# Designing a Nanobody Against Pullulanase

The target is pullulanase from Bacillales: MLAISSYTVEQIRDPFGIIAGNRYEFMINLEIPEEDELYSENGVSVRAVVKEADGEVSIVTYDVMETTTQRILEFDLEDDEEEELAAFCKEHLPEG

The starting nanobody, numbered sequentially like the target: QVQLVESGGGLVQPGGSLRLSCAASGFTFSDADFAWFRQAPGKEREGVSWLNSEGTRITYVDSVKDRFTISRHNANNTVYLQMNMLKPEDTAIYYCAAQILVLHGGPYEYQIYWGQGTQVTVSS

The two are predicted to dock like this:
């Protein structure tokens, strides 16, 4: 279960104009308990790229990073966490 | 290091054909969208053909429709541009380009990589 505290979202420009649908970048801030191995005093965020086509949303790629430094943490989300992330992003797409 | 190397250009008579190749290395070939661009003497570089990473969308500039065909061959990491019914106005330096979604210490954005170009000259 991801504990999301805040987020931003922006549409990604497609220079070639060839991508089906739309792509968005989410920056999602997480609340991580101090006892968790992922904990960082600098905060933890997920920067995710999602693809939207015909109402369907999927994760293209993501990075887990420290919020204040933007240092990439070599951490992979579990499958259920990726599904939760995709569902969150689908619910929070900008109105097109 | 991302590298795109074009080949197959040359001198051809009007109505002739050429096949350009773009050998790609330094990245996962299937992640990239590819395009061919061209630049004629005294003109700005213009897009010619585009092919997305999934191979499901292809577009062409109107002036080359039904004459040019872009394709990708994953087995040798190469993109092709088959050019048929060539005209003098197709004379240009042809560039292979790739766009790859990357993180550069800021937001994710597409980065465009360019080859060095291959000359195509169509003259009687």
């Amino acid at each position: 279960m991801l504990a999301i505290s805040s987020y931003t979202v922006e549409q990604i420009r497609d220079p070639f104009g060839i991508i089906a649908g739309n792509r968005y970048e989410f920056m999602i801030n997480l609340e991580i308990p101090e006892e968790d191995e992922l904990y960082s005093e600098n905060g933890v965020s997920v920067r995710a790229v999602v693809k939207e086509a015909d109402g369907e949303v999927s994760i293209v790629t993501y990075d887990v990073m420290e919020t204040t430094t933007q240092r990439i943490l070599e951490f992979d989300l579990e499958d259920d966490e990726e599904e939760e992330l995709a569902a969150f992003c689908k619910e929070h797409l900008p109105e097109g | 290091q991302v590298q795109l190397v074009e080949s197959g250009g040359g001198l051809v008579q009007p109505g002739g054909s050429l096949r350009l190749s773009c050998a790609a290395s330094g990245f996962t070939f299937s992640d990239a969208d590819f395009a061919w661009f061209r630049q004629a003497p005294g003109k700005e570089r213009e897009g010619v053909s585009w092919l997305n990473s999934e191979g499901t969308r292809i577009t062409y500039v109107d002036s080359v429709k039904d004459r040019f065909t872009i394709s990708r061959h994953n087995a040798n990491n190469t993109v092709y541009l088959q050019m048929n019914m060539l005209k003098p106005e197709d004379t240009a330096i042809y560039y292979c380009a790739a766009q790859i979604l990357v993180l550069h210490g800021g937001p994710y954005e597409y980065q465009i990589y360019w080859g060095q170009g291959t000359q195509v000259t169509v003259s009687s």

All structures and binding outcomes here are computed predictions, not measurements.

## Trial 1: Arg57 to Tyr

The binder's Arg57, in CDR2, packs against target Ile18 and Ala20 and hydrogen-bonds to the backbone of target Ile19. With Tyr installed, the binder is predicted to be inferior to the baseline, the best design so far.

Tyr keeps only the Ile18 contact, and binder Asn52 and Thr59 lose theirs with Ile18. A rigid ring probably cannot follow this loop as flexible Arg does. The starting design remains the baseline.

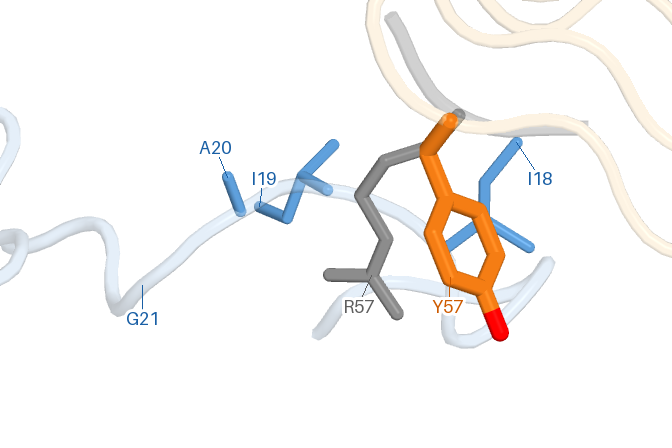
Arg57 to Tyr beside target Ile18, Ile19 and Ala20, with the old side chain gray, the new one orange and the target blue. Throughout, dashed lines are the polar contacts of just the one model drawn; the text counts only contacts that most of the models share.

## Trial 2: Ala97 to Lys and Gly106 to Asn

In CDR3, Ala97 grazes target Phe16, and the Gly106 backbone hydrogen-bonds to target Arg47. The predicted result is that binding deteriorates sharply.

No reliable binding pose emerges. Lys may be hard to bury, or the loop may need glycine's flexibility. Both substitutions are discarded.

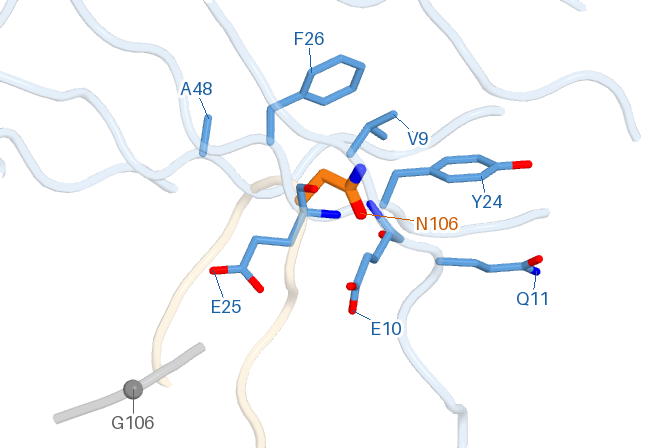
Gly106 to Asn, overlaid on the baseline pose, near target Glu10, Glu25 and Ala48.

## Trial 3: Arg57 to Tyr and Gln99 to Ile

Tyr again replaces Arg57, while Ile replaces CDR3's Gln99, which packs on target Phe16 and hydrogen-bonds to its backbone and to target Asp14. With this pair, predicted binding weakens greatly.

The complex cannot be modelled confidently. Tyr57 alone cost less, implicating Ile99, whose side chain cannot form hydrogen bonds. Neither is kept.

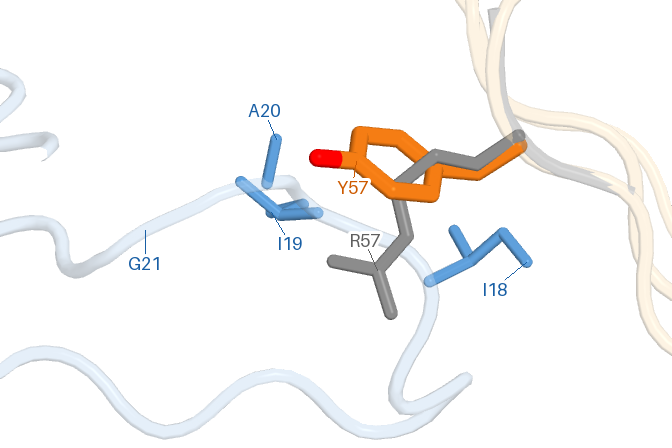
Arg57 to Tyr, overlaid on the baseline pose, beside target Ile18, Ile19 and Ala20.

## Trial 4: Gly106 to Glu and Ile112 to Val

Gly106 bonds through its backbone to target Arg47, and Ile112, also in CDR3, rests on target Pro15 and Phe16. Following these substitutions, predicted binding is greatly reduced.

The pose is uncertain. Glu may strain the loop, and the shorter Val may loosen the packing, but their effects cannot be separated. The baseline stands.

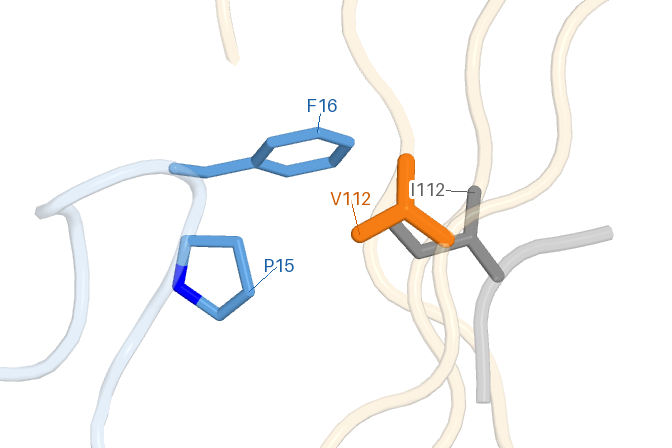
Ile112 to Val beside target Pro15 and Phe16.

## Trial 5: Asp33 to Ile and Arg57 to Ser

CDR1's Asp33 touches target Phe16 and Ile18 and lies near the like-charged target Asp14. Arg57 spans target Ile18 to Ala20. With Ile and Ser installed, the binder is predicted to be far inferior.

No dependable pose is found. Any relief of charge repulsion may be outweighed by Ser's short reach or a poor fit of Ile. Both are dropped.

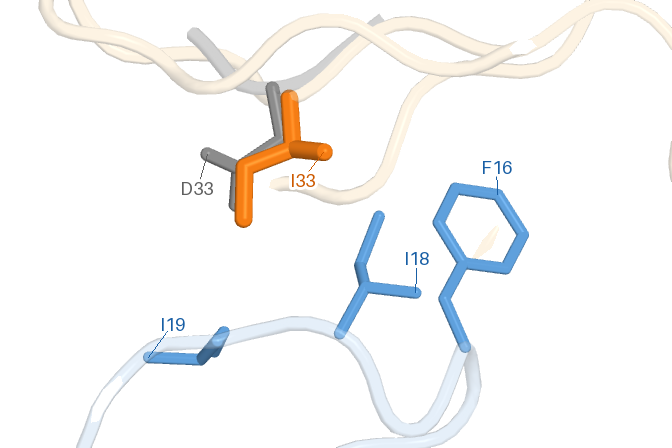
Asp33 to Ile beside target Phe16, Ile18 and Ile19.

## Trial 6: Leu101 to Ile

Leu101, in CDR3, packs against target Ile12. The prediction for this substitution is that binding deteriorates severely.

The variant has no convincing pose. Ile matches Leu in size but branches nearer the backbone, so shape probably matters beyond hydrophobicity. Leu101 stays.

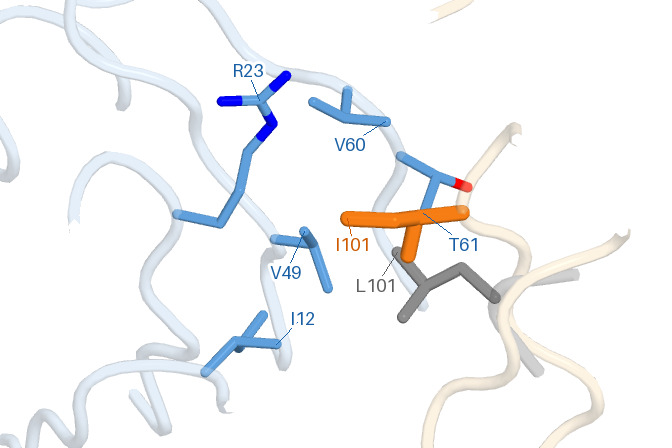
Leu101 to Ile among target Ile12, Arg23 and Val49.

## Trial 7: Leu51 to Met and Tyr110 to Asp

CDR2's Leu51 only brushes target Ile18. CDR3's Tyr110 covers target Ile12, Pro15 and Ile19 and hydrogen-bonds to target Arg23. With these substitutions, predicted binding weakens drastically.

The binder cannot be placed reliably. Trading an aromatic ring for a small charge on a hydrophobic patch is the likelier cause, though Met51 may contribute. Neither is retained.

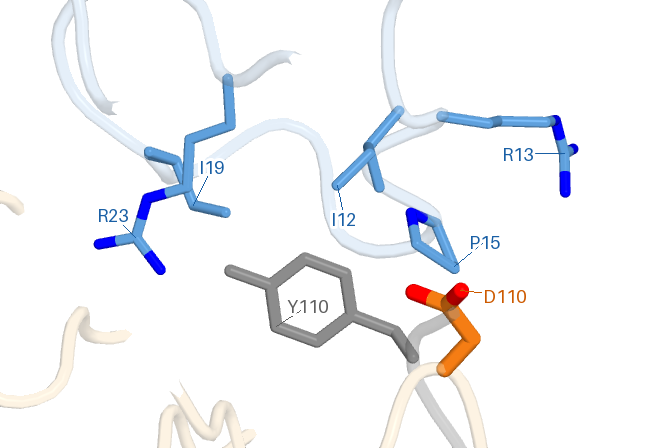
Tyr110 to Asp, overlaid on the baseline pose, near target Ile12, Pro15, Ile19 and Arg23.

## Trial 8: Ala35 to Leu and Asn52 to Leu

Ala35 in CDR1 contacts target Phe16, and Asn52 in CDR2 contacts target Ile18. Following both substitutions, predicted binding is reduced.

Leu35 additionally reaches Ile18, Leu52 reaches target Ile19, and binder Trp114 meets Phe16. However, binder Trp50 loses Phe16, and Asp33 leaves both Ile18 and the repulsive Asp14. The extra bulk seems to displace useful packing. The baseline is unchanged.

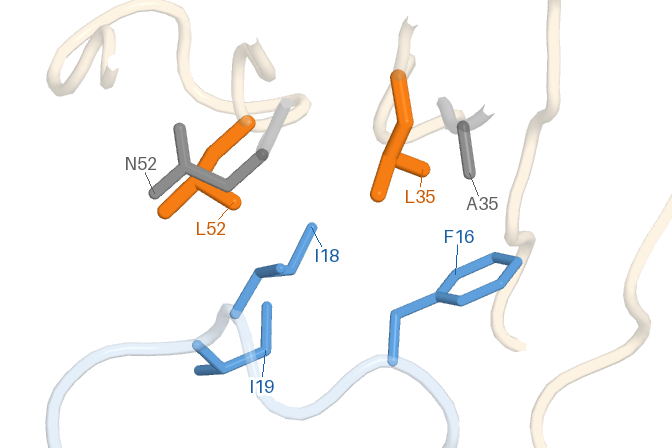
Ala35 to Leu and Asn52 to Leu around target Phe16, Ile18 and Ile19.

## Trial 9: Asp33 to Pro and His104 to Leu

Asp33 touches target Phe16 and Ile18 near target Asp14, while CDR3's His104 makes no consistent target contact. With Pro and Leu installed, the binder is predicted to be superior.

Pro33 packs on Ile18 without the charge repulsion, and Leu104 still lacks a steady partner. Binder Gln99 gains target Pro15, while Thr59 loses Ile18. Removing the acid is a plausible explanation, but neither substitution is tested alone. Both enter the baseline.

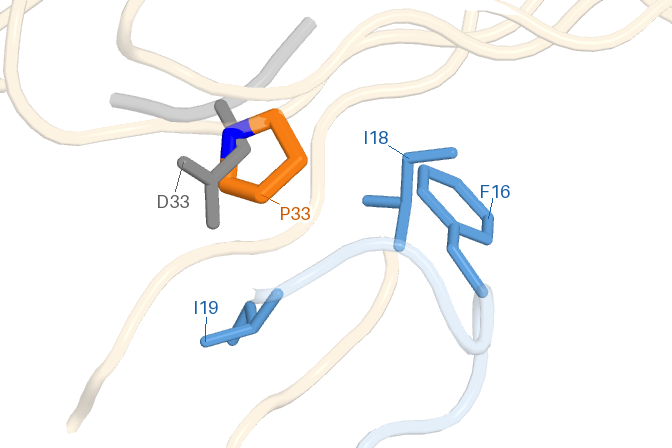
Asp33 to Pro beside target Phe16, Ile18 and Ile19.

## Trial 10: Trp50 to Ile

CDR2's Trp50 lies against target Phe16 and Ile18. Here the prediction is that binding deteriorates sharply.

No trustworthy pose remains. Ile is hydrophobic too, but probably lacks the broad, flat face needed to cover both residues. Trp50 is retained.

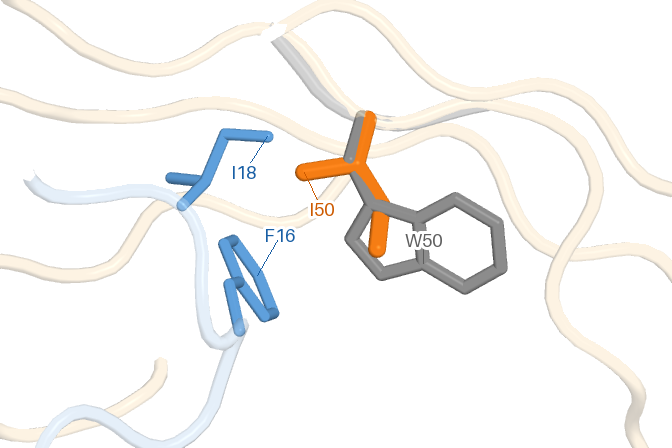
Trp50 to Ile, overlaid on the baseline pose, beside target Phe16 and Ile18.

## Trial 11: Phe34 to Met

Phe34, in CDR1, makes only glancing contact with target Phe16. With Met, predicted binding improves.

Met34 touches Phe16 just as lightly, so the contacts do not explain the gain. This position usually faces the nanobody core, where Met might subtly reposition CDR1. Met34 joins the baseline.

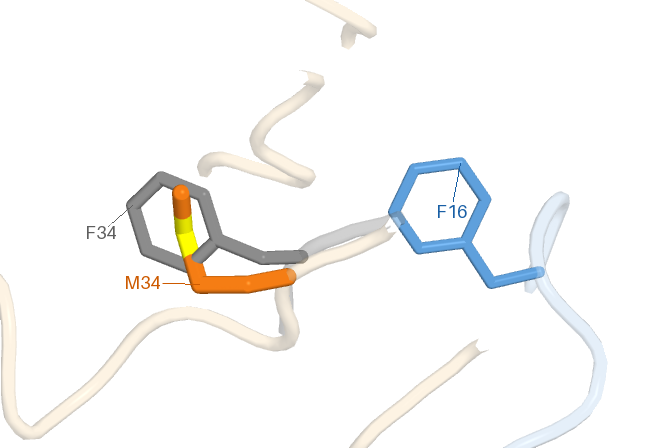
Phe34 to Met near target Phe16.

## Trial 12: Gln99 to Gly

Gln99 now packs on target Pro15 and Phe16, still hydrogen-bonding to target Asp14 and the Phe16 backbone. Following the substitution, predicted binding is greatly reduced.

The model yields no clear pose. Gly removes both packing and side-chain hydrogen bonds, and together with trial 3 this suggests that the amide is an anchor. Gln99 stays.

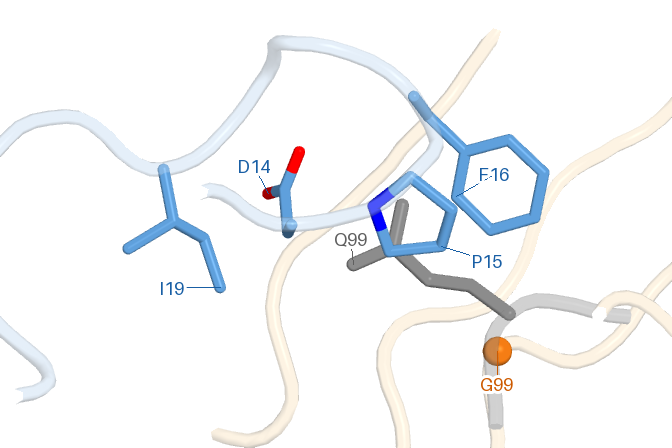
Gln99 to Gly beside target Asp14, Pro15 and Phe16.

## Trial 13: Pro33 to Lys

In the current baseline, Pro33 packs against target Ile18 and Ile19. With Lys installed, the binder is predicted to be far inferior.

The pose becomes unreliable. Although Lys could in principle pair with target Asp14, a long, charged side chain probably fits poorly against these isoleucines. Pro33 is kept.

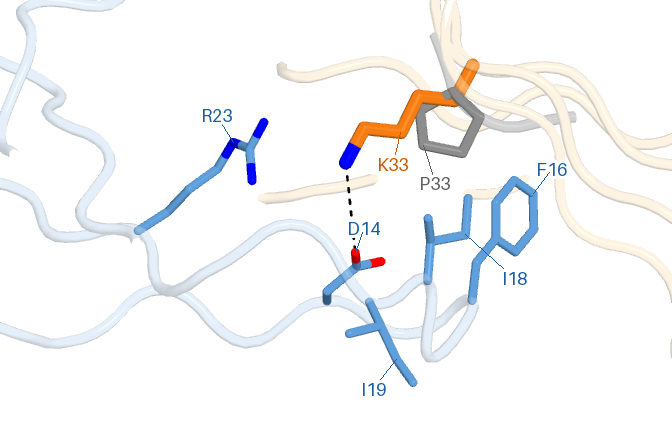
Pro33 to Lys near target Asp14, Ile18 and Ile19.

## Trial 14: Trp50 to Phe

Phe replaces the larger Trp50 ring that covers target Phe16 and Ile18. The predicted result is that binding holds roughly steady.

Phe50 preserves both contacts. Given the result with Ile, an aromatic face appears to be the requirement. With no clear gain, the baseline keeps Trp50.

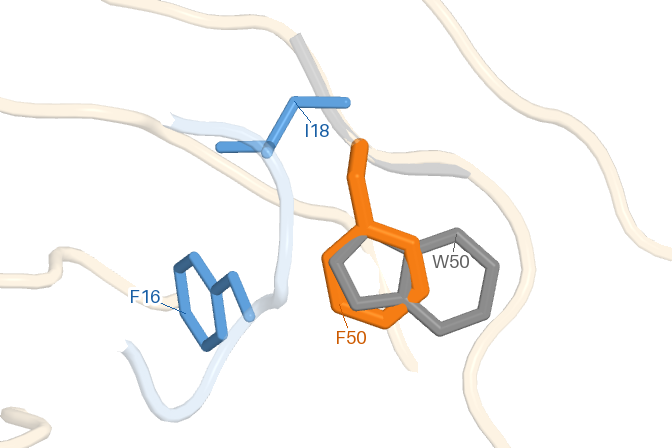
Trp50 to Phe beside target Phe16 and Ile18.

## Trial 15: Leu51 to Phe

Leu51 lies at the edge of the interface, scarcely reaching target Ile18. With Phe, predicted binding weakens greatly.

No credible pose is obtained, and so slight a contact cannot explain the loss. The ring may disturb the binder's own packing beneath CDR2. Leu51 remains.

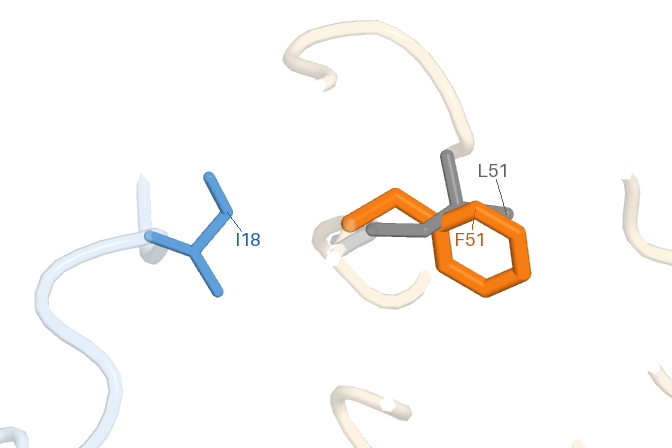
Leu51 to Phe, overlaid on the baseline pose, near target Ile18.

## Trial 16: Pro107 to Arg

CDR3's Pro107 lightly touches target Glu25 and Arg47. Following the substitution, predicted binding is enhanced.

Arg107 forms a salt bridge with target Glu10. Its length and positive charge probably turn an underused position into a contact with this acidic strand residue. Arg107 is carried forward.

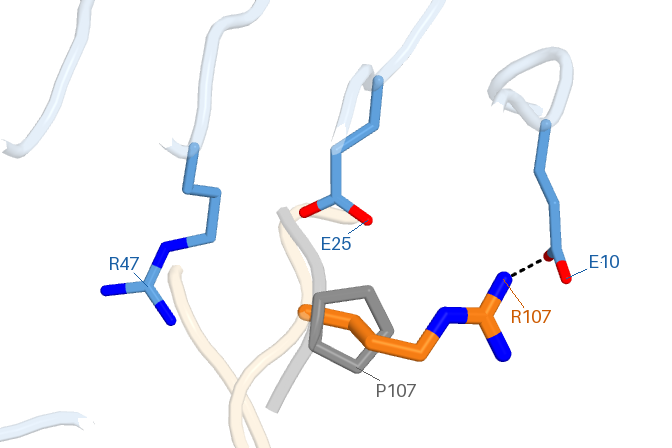
Pro107 to Arg among target Glu10, Glu25 and Arg47.

## What the Target Wants

The best design carries Pro33, Met34, Leu104 and Arg107. It has a confidently modelled interface and is predicted to bind far better than the starting nanobody.

Final sequence: QVQLVESGGGLVQPGGSLRLSCAASGFTFSDAPMAWFRQAPGKEREGVSWLNSEGTRITYVDSVKDRFTISRHNANNTVYLQMNMLKPEDTAIYYCAAQILVLLGGRYEYQIYWGQGTQVTVSS

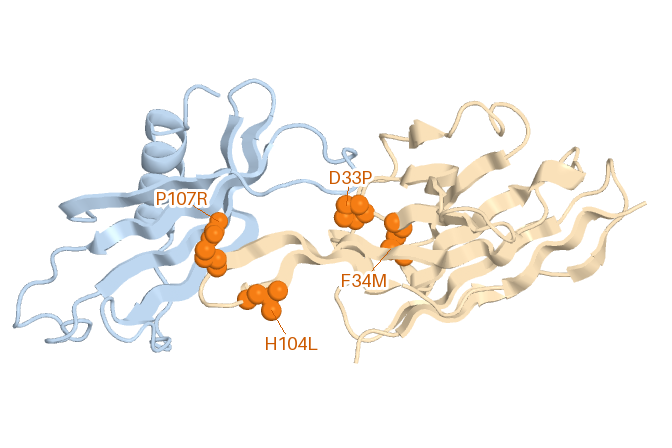
The final complex, with the target pale blue, the binder pale orange and the substituted side chains as orange spheres.

The predictions favor close-fitting nonpolar cover for the target loop bearing Pro15, Phe16, Ile18 and Ile19. The binder supplies it with an aromatic ring at position 50, compact Pro33 and Ala35, and Phe37, Tyr110 and Ile112. Gln99 and Arg57 add hydrogen bonds along the same loop.

On the target's strands, the predictions favor a positive side chain at binder position 107, facing Glu10, and Leu at 101, which now packs on Val49. The Gly106 backbone bonds to target Arg47. Binder Tyr108, never varied, packs on target Arg47, Val49 and Thr61 and hydrogen-bonds to Glu25 and Asp63.

The predictions disfavor Lys and probably Asp at binder position 33, Ile at 50 or 101, Phe at 51, Tyr at 57, loss of the Gln99 amide, and combined bulk at 35 and 52. Replacing Gly106, Tyr110 or Ile112 also looks risky, although that evidence comes only from paired substitutions.